The target is a CheW-like domain-containing protein from the Terrabacteria group: MDKGLILGEENLEIEILQLKAGGNSYGIDINDIREILLYDQTPRKIPNSHPYIEGVVMPRDFLIPVINLAASLNLYESEEAENEMLIVTNIKDMNIGFHVDEVRGIHKTTVANITEPGEYLSTSVREAIAGVLNIDGKTLEILDLRKIISNVNPDIEL

The starting design is a 64-residue minibinder: SEEYERWYRSLRDVTIELIVENAIAYIGMTEAEARALARRLTSTEEFQRLVRRYAPLIYRPKNR

The predicted pose of the binder on its target:
């Protein structure tokens, strides 16, 4: 919620979707998510596309470019992903799908519980991690989706 | 440019096929009806704006 963040309230509640990509657990602010779909059709490739763009899908009535999340984080794709999902987001008025290995659930927390990223991260693409959240003794790295999109095409002004 | 125009046509053609598949699968149109619909939907200014919005994300000129 932009209003709460503008006011700087530490007790502002947020919801984080936990997912898996490239063998690691990540979190996404649920406010960026439009819907979550099964990844059940191979995206249609478009010539002259950025390598992280798998192609496009149209689950119902709108076109969605698909980013391979693991690849965008310089990670190897999991060999044993069985419940792959497409997380459809809306960023800069674009519907963008992120191909992930699995969706685990939603965690409610507060902004105060999200801390700066530490020295050791799951990915070499450090700018993609906006913060960390500890849940039940485990660390969840929170993605900066806007930075990931900028890395896909550095000519995008975000 | 001619490179961008070819890319645009490729994206439009893919979009047509996706619309045709959905119209047949979920609405039960004949292929002829579905293709007529798909061509009409991809000939609108709204579709052109959509493609222009997505081009910076998707399109990568070969000289890059």
């Amino acid at each position: 919620m932009d209003k709460g963040l503008i006011l700087g309230e530490e007790n502002l509640e947020i919801e984080i979707l936990q997912l898996k990509a490239g063998g690691n657990s990540y979190g996404i602010d649920i406010n960026d998510i439009r819907e979550i779909l099964l990844y059940d059709q191979t995206p249609r490739k478009i010539p002259n596309s950025h390598p992280y763009i798998e192609g496009v899908v149209m689950p119902r009535d709108f076109l969605i470019p698909v980013i391979n999340l693991a690849a965008s984080l310089n990670l190897y794709e999991s060999e044993e992903a069985e419940n792959e999902m497409l997380i459809v987001t809306n960023i800069k008025d674009m519907n963008i799908g992120f191909h992930v290995d699995e969706v685990r659930g939603i965690h409610k927390t507060t902004v105060a519980n999200i801390t700066e990223p530490g020295e050791y991260l799951s990915t070499s693409v450090r700018e993609a991690i906006a913060g960390v959240l500890n849940i039940d003794g485990k660390t969840l790295e929170i993605l900066d989706l806007r930075k990931i999109i900028s890395n896909v095409n550095p000519d995008i002004e975000l | 440019s001619e490179e961008y125009e070819r890319w645009y046509r490729s994206l439009r053609d893919v979009t047509i096929e996706l619309i045709v598949e959905n119209a047949i699968a979920y609405i039960g149109m004949t292929e002829a009806e579905a293709r007529a619909l798909a061509r009409r939907l991809t000939s609108t200014e709204e579709f052109q704006r959509l493609v222009r919005r997505y081009a910076p994300l998707i399109y990568r000129p070969k000289n890059r």

The site on the target combines a loop running from Arg44 to Ile53, a stretch from Val56 to Arg60, and a largely hydrophobic patch formed by Pro65, Met94, Ile96, Ile149, Val152 and Ile156. The binder lays helix 1 across the first two regions and brings helix 3 to the patch, while its tail follows the target's loop around Asn48 and His50.

All structures and binding effects described here are computed, not measured. Each trial makes one or more replacements in the working design, the best design up to that point.

## Trial 1: L41E, L57I and R60E

The binder's Leu41, in helix 2, has no lasting contact with the target. Leu57, in helix 3, sits against the target's Ile53, Pro65, Ile96, Val152 and Ile156. Arg60, in the tail, makes a backbone hydrogen bond with the target's Asn48 and lies along Ser49, His50 and Pro51.

With L41E, L57I and R60E introduced, the predicted verdict for binding is improvement, and all three enter the working design. Ile57 now meets the target's Met94, Ile96 and Ile149, Glu60 keeps the backbone bond and the His50 contact, and Glu41 stays off the interface. Isoleucine's branching may suit the patch, but no single replacement can take the credit.

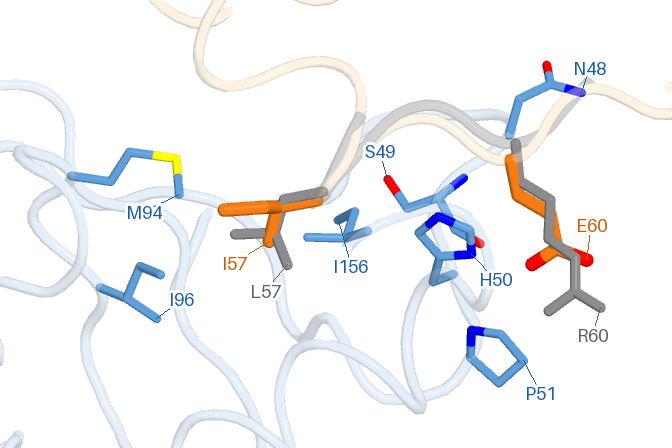
L57I and R60E, with old side chains in gray, new ones in orange, and target residues including Asn48, His50, Met94 and Ile96 in blue. Here and below, any dashes link polar atoms that lie close in one sampled model; the text counts only contacts that most of the models share.

## Trial 2: N22Y

Asn22, in the binder's helix 1, hydrogen-bonds to the target's backbone at Met58 and Arg60. With N22Y built in, the target is expected to find the binder a looser partner, so Asn22 stays. The tyrosine only grazes the target's Pro59 and Arg60. Although the binder's Pro56 gains a backbone bond to the target's His50, that apparently cannot make up for losing a small, well-placed amide.

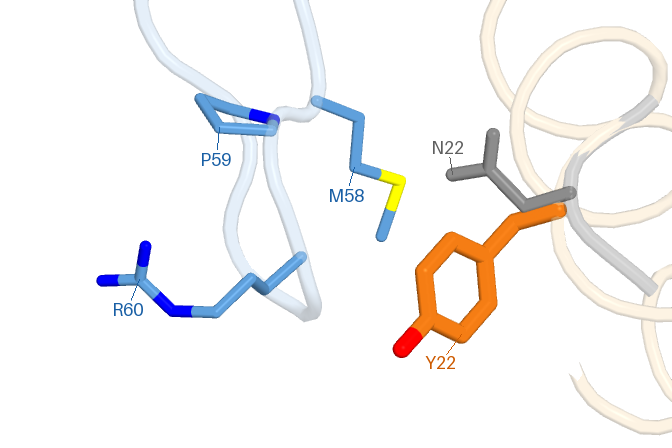
N22Y beside the target's Met58, Pro59 and Arg60.

## Trial 3: L18E

Leu18, one turn earlier in helix 1, rests on the target's Arg44, Val57 and Met58. L18E is a large predicted loss for binding and is dropped. The variant cannot be placed reliably on the target. Glutamate might seem a natural partner for Arg44, but this position probably needs to cover nonpolar surface, where burying a charge is costly.

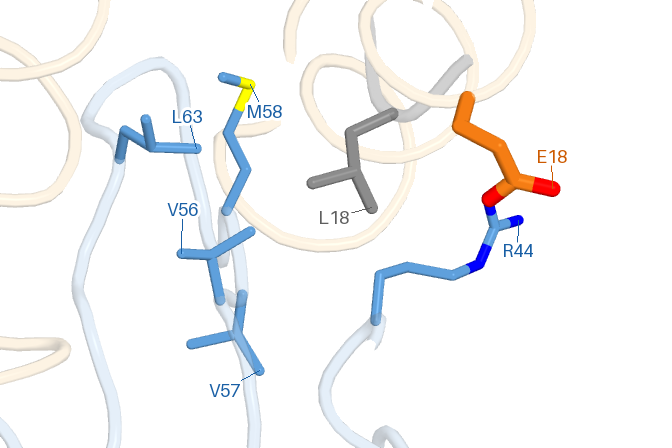
L18E laid onto the working design's pose, near the target's Arg44, Val57 and Met58.

## Trial 4: I57E

The binder's Ile57 nestles among the target's Met94, Ile96 and Ile149. It would seem that I57E leaves predicted affinity far lower, so isoleucine remains. No dependable bound arrangement emerges. The likely trouble is that a carboxylate must shed water to enter this greasy patch and finds nothing to pair with there.

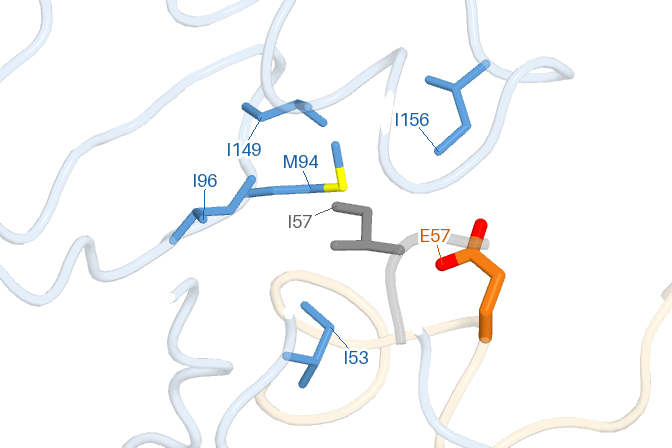
I57E laid onto the working design's pose, among the target's Met94, Ile96 and Ile149.

## Trial 5: N22H

Histidine takes the place of the binder's Asn22, whose amide bonds to the target's backbone at Met58 and Arg60. The computed verdict on N22H is impaired binding, and it is set aside. His22 merely brushes the target's Arg60, and the binder's Arg53 loses a hydrogen bond to the target's Asp93 backbone. Histidine and tyrosine can both form hydrogen bonds, so asparagine's advantage probably lies in its size and geometry.

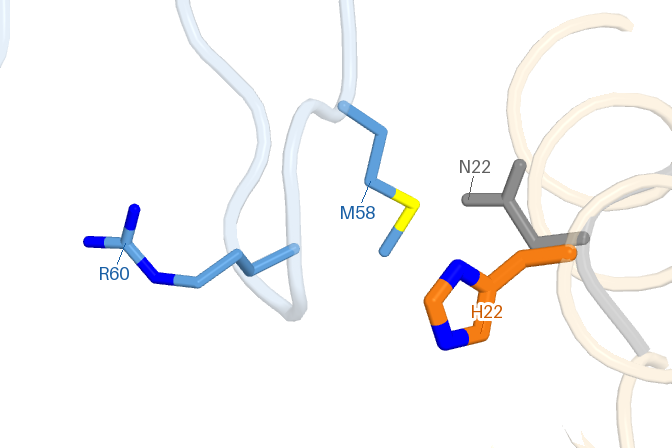
N22H next to the target's Met58 and Arg60.

## Trial 6: E17I, L50M and Y54E

Glu17 in helix 1 skims the target's Arg44, and Leu50 in helix 3 skims its Leu63. The binder's Tyr54 is more deeply engaged, lying against the target's Pro65 and Met94 and hydrogen-bonding to the Asn95 backbone.

With E17I, L50M and Y54E engineered in, the binder is modelled as a much looser partner, and none is kept. Its position on the target becomes uncertain. Trading the Tyr54 ring for a charge is the most plausible cause, though that replacement is not tested alone.

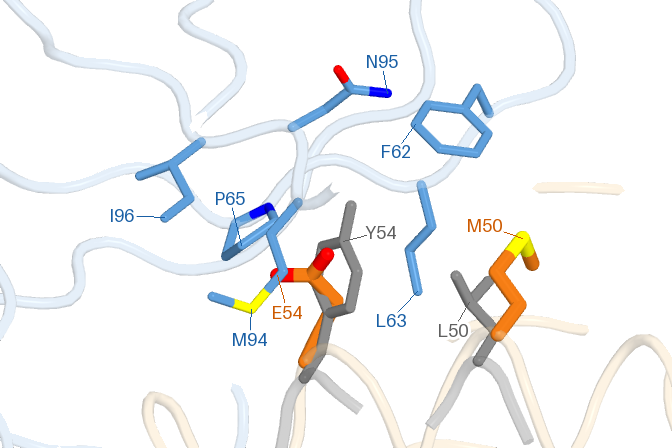
Y54E and L50M laid onto the working design's pose, by the target's Leu63, Pro65, Met94 and Asn95.

## Trial 7: V14D

Val14, in helix 1, leans on the target's Arg44. V14D is a major loss for computed binding, so valine stays. Asp14 does form a salt bridge with that arginine, and the binder's Glu17 settles against it too. A salt bridge apparently does not repay the cost of putting a charge where a nonpolar side chain sat, and aspartate is also a poor helix former.

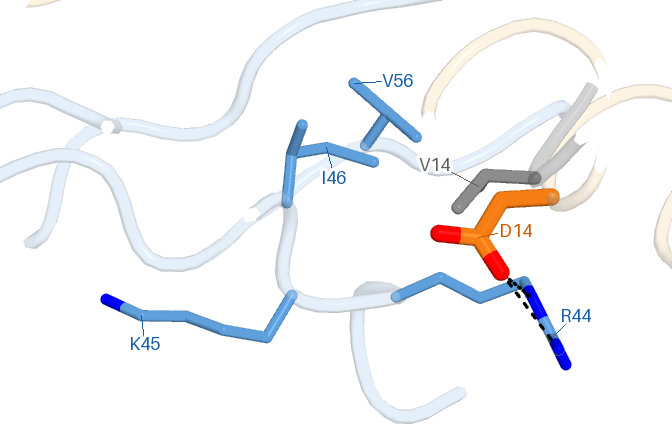
V14D with the target's Arg44, Lys45, Ile46 and Val56.

## Trial 8: I27D

Ile27 lies at the far end of helix 1 and makes no persistent contact with the target. I27D appears to leave predicted affinity higher, and it joins the working design. Asp27 also stays clear of the target, but the binder's Pro56 gains a backbone bond to the target's His50, and Ile57 reaches the target's Pro65. These distant shifts do not clearly explain the gain. Aspartate may simply suit a position away from the interface.

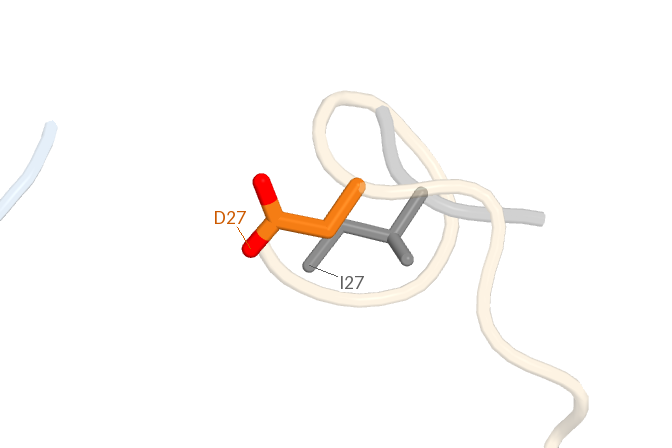
I27D, with no target residue close enough to be drawn.

## Trial 9: E3P, L18R and Y54A

The binder's Glu3, early in helix 1, lightly touches the target's Asn48. Leu18 covers the target's Arg44, Val57 and Met58, while Tyr54 engages its Pro65, Met94 and Asn95.

If E3P, L18R and Y54A are introduced, the predicted verdict is severe impairment, so the working design stands. No trustworthy picture of the complex results. A positive charge beside the target's Arg44 and the removal of an aromatic ring could each do harm, but their shares cannot be separated.

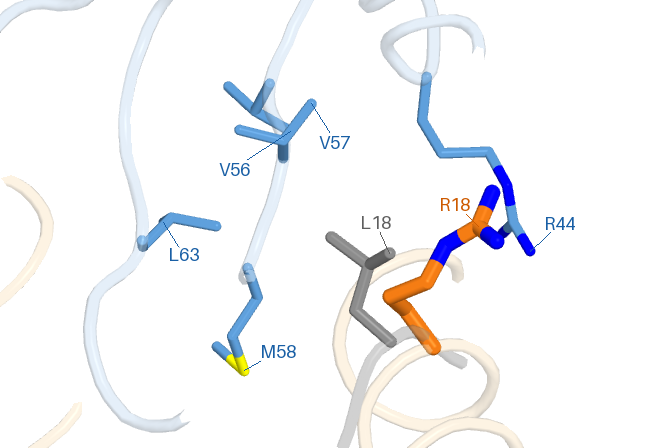
L18R laid onto the working design's pose, facing the target's Arg44, Val57 and Met58.

## Trial 10: I24V, I57L and E60L

Ile24 in helix 1 is off the interface. Ile57 now touches the target's Pro65, Met94 and Ile156, and Glu60 holds the target's Asn48 backbone and rests on His50.

Given I24V, I57L and E60L, the target is predicted to find an essentially unchanged partner, and the set is not adopted. Leu57 recovers its starting contacts, Leu60 adds the target's Ser49, and Leu50 closes onto the target's Leu63. Unless opposing effects cancel, leucine and isoleucine both seem to fit at position 57.

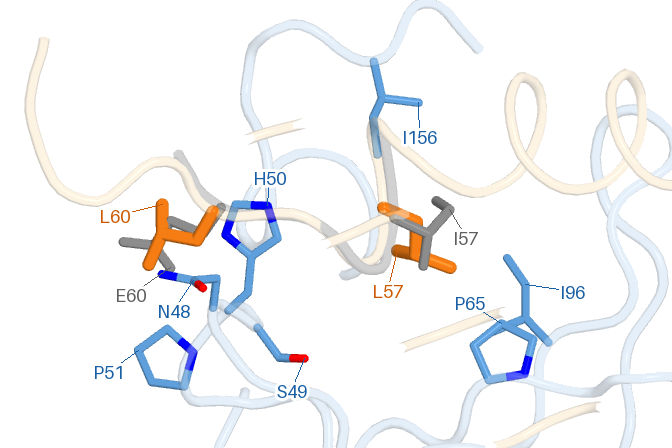
I57L and E60L with the target's Asn48, His50, Pro65, Ile96 and Ile156.

## Trial 11: I57F

An aromatic ring replaces the binder's Ile57, which sits against the target's Pro65, Met94 and Ile156. I57F is a predicted loss for binding and is discarded. Phe57 reaches widely, to the target's Ile53, Pro65, Ile67, Ile96, Ile149, Val152 and Ile156, but the binder's Pro56 loses its bond to the target's His50. The ring may be bulky enough to shift helix 3, giving broader contact but a poorer fit.

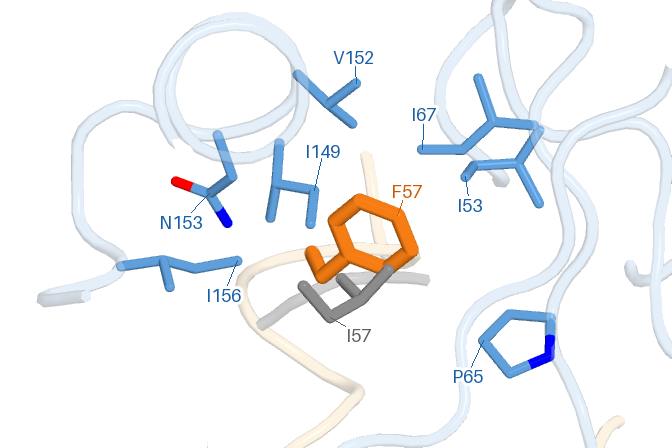
I57F among the target's Ile53, Pro65, Ile67, Ile149, Val152 and Ile156.

## Trial 12: I58Q

Ile58, at the end of helix 3, pairs backbone to backbone with the target's His50 and presses on its Pro65. It would seem that I58Q leaves modelled affinity much lower, so Ile58 is retained. Gln58 exchanges those contacts for a hydrogen bond to the target's Ser49. The binder's Trp7, Leu18 and Ile57 also lose touch with the target's Ile46, Val57 and Pro65, respectively, suggesting that a snug nonpolar residue here helps seat both helices.

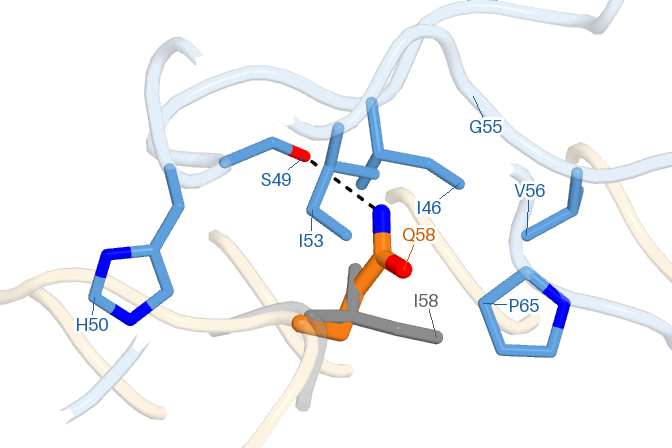
I58Q near the target's Ile46, Ser49, His50 and Pro65.

## Trial 13: W7Y, Y26R and R53K

In helix 1, Trp7 lies on the target's Ile46 and Tyr26 on its Arg60. In helix 3, Arg53 lies on the target's Met94.

With W7Y, Y26R and R53K introduced, the computed verdict is impairment, and none carries forward. Lys53 keeps the Met94 contact and adds a salt bridge and hydrogen bond with the target's Asp93, while Arg26 bonds to the target's Pro59 backbone. However, Tyr7 has no stable contact, the binder's Ser10 leaves the target's Pro47, and Asn22 loses its bond to the target's Arg60. Losses along helix 1 may outweigh the new polar contacts.

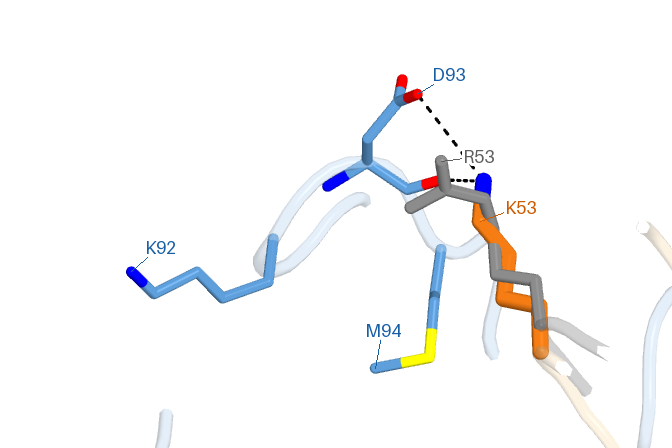
R53K beside the target's Lys92, Asp93 and Met94.

## Trial 14: I58W

Tryptophan replaces the binder's Ile58, the partner of the target's His50 and Pro65. With I58W in place, the target is expected to find a far looser partner, and the replacement is rejected. Trp58 preserves both contacts and extends to the target's Val56 and Leu63, but Val14 and Leu18 in helix 1 lose the target's Ile46 and Val57. The large ring probably wedges that helix away, so size seems to matter here as well as polarity.

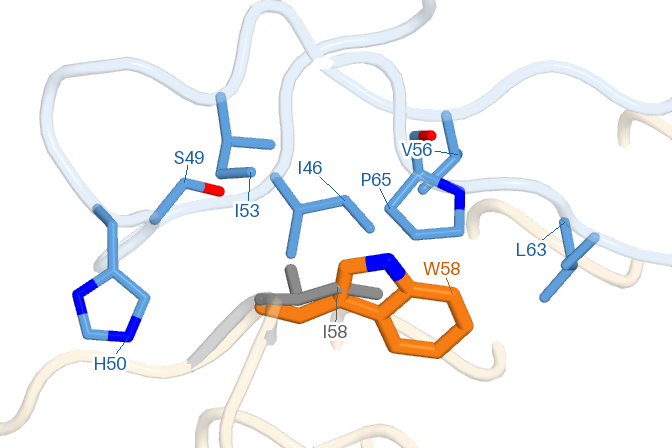
I58W with the target's His50, Val56, Leu63 and Pro65.

## Trial 15: E60A

The binder's Glu60 bonds through its backbone to the target's Asn48 and touches His50. E60A is predicted to be roughly binding-neutral, so glutamate stays. Ala60 keeps both contacts and adds the target's Ser49, suggesting that the backbone does most of the work here. The Pro56 bond and Ile57 contact that appeared with I27D vanish at no evident net cost, another reason to doubt that they explain that earlier gain.

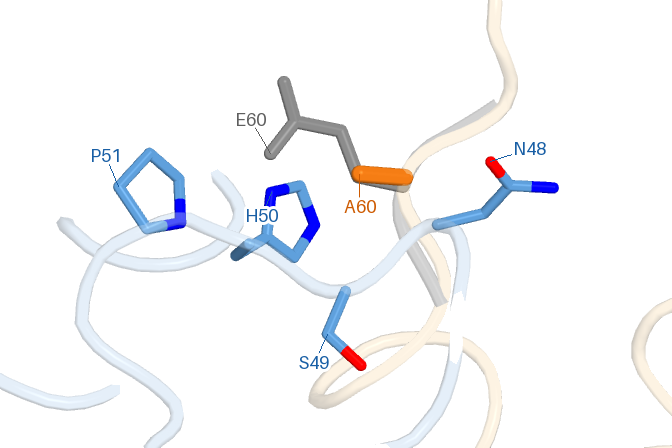
E60A along the target's Asn48, Ser49, His50 and Pro51.

## Trial 16: L18F, I57L and E60V

The binder's Leu18 meets the target's Arg44, Val57 and Met58. Ile57 meets the target's Pro65, Met94 and Ile156, and Glu60 its Asn48 and His50.

Together, L18F, I57L and E60V appear to leave predicted affinity lower, and they are not kept. Phe18 spreads to the target's Gln41 and Val56, Leu57 stays in the hydrophobic patch, and Val60 preserves the old contacts. The binder's Pro56 and Tyr59 lose backbone bonds to the target's His50. Since similar replacements at 57 and 60 were tolerated earlier, phenylalanine's bulk is a plausible but unproven cause.

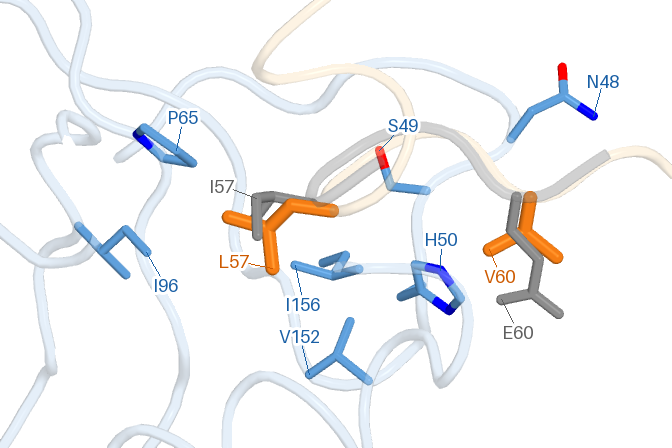
I57L and E60V near the target's Asn48, His50, Pro65, Ile96 and Val152.

## Trial 17: E17D, L18A and E60Y

The binder's Glu17 just reaches the target's Arg44, which Leu18 covers along with Val57 and Met58. Glu60 lies by the target's Asn48 and His50.

The combination of E17D, L18A and E60Y is a large computed loss for binding and is dropped. Asp17 remains peripheral, Ala18 no longer reaches the target's Val57, and Tyr60 extends over the target's Ser49 and Pro51. The binder's Pro56 and Tyr59 again lose their bonds to the target's His50. Alanine may leave a gap under helix 1, though its effect is not isolated.

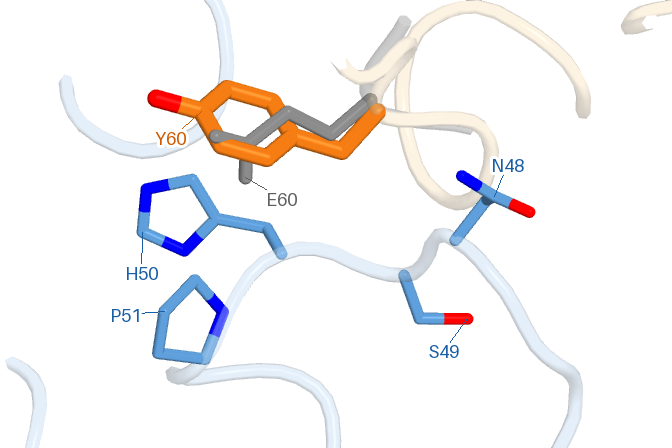
E60Y against the target's Asn48, Ser49, His50 and Pro51.

## Trial 18: L18M, Y59N and E60T

The binder's Leu18 rests on the target's Arg44, Val57 and Met58. In the tail, Tyr59 leans on the target's Asn48 and bonds through its backbone to His50, while Glu60 does the reverse.

If L18M, Y59N and E60T are introduced, the predicted verdict is little change, and the working design stands. Met18 keeps leucine's contacts and adds the target's Val56. Asn59 and Thr60 both hydrogen-bond to the target's Asn48, and the binder's Ile58 switches its backbone bond from the target's His50 to Ser49. Flexible, nonpolar methionine seems a reasonable stand-in for leucine, and the tail appears adaptable.

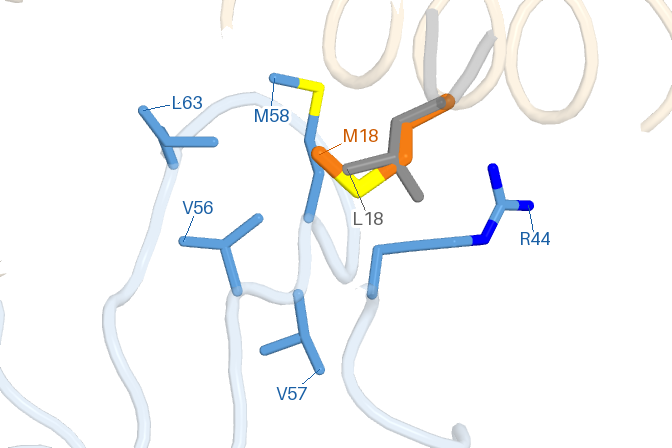
L18M by the target's Arg44, Val56, Val57 and Met58.

## What this target wants

The best design carries L41E, L57I, R60E and I27D, and is predicted to bind far better than the start, with a confidently modelled interface: SEEYERWYRSLRDVTIELIVENAIAYDGMTEAEARALARRETSTEEFQRLVRRYAPIIYEPKNR

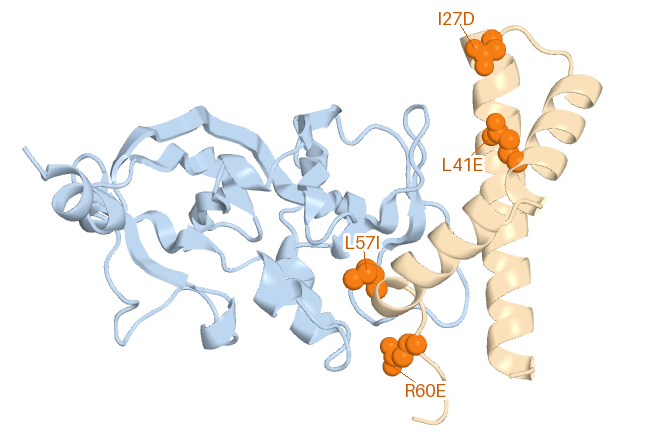
The whole final complex, with the target in pale blue, the binder in pale orange and side chains that differ from the start as orange spheres.

Along helix 1, the predictions favor a nonpolar face against the target's Arg44, Ile46, Val57 and Met58. That means valine at binder position 14 and a medium-sized side chain at 18, leucine or perhaps methionine. Acidic residues fare poorly at both, despite the nearby arginine. Position 22 favors asparagine's compact amide over a ring for bonding to the target's backbone.

On helix 3, the predictions favor isoleucine or leucine at 57 and isoleucine at 58, and disfavor the charged, polar and bulky aromatic alternatives tried there. The binder's Tyr54 and Trp7 also look worth preserving, although they were only replaced alongside other residues. Position 60 seems to accept varied side chains while its backbone pairs with the target's Asn48. Added negative charge is favored away from the interface, most clearly at position 27, while the core is best kept nonpolar and closely fitted.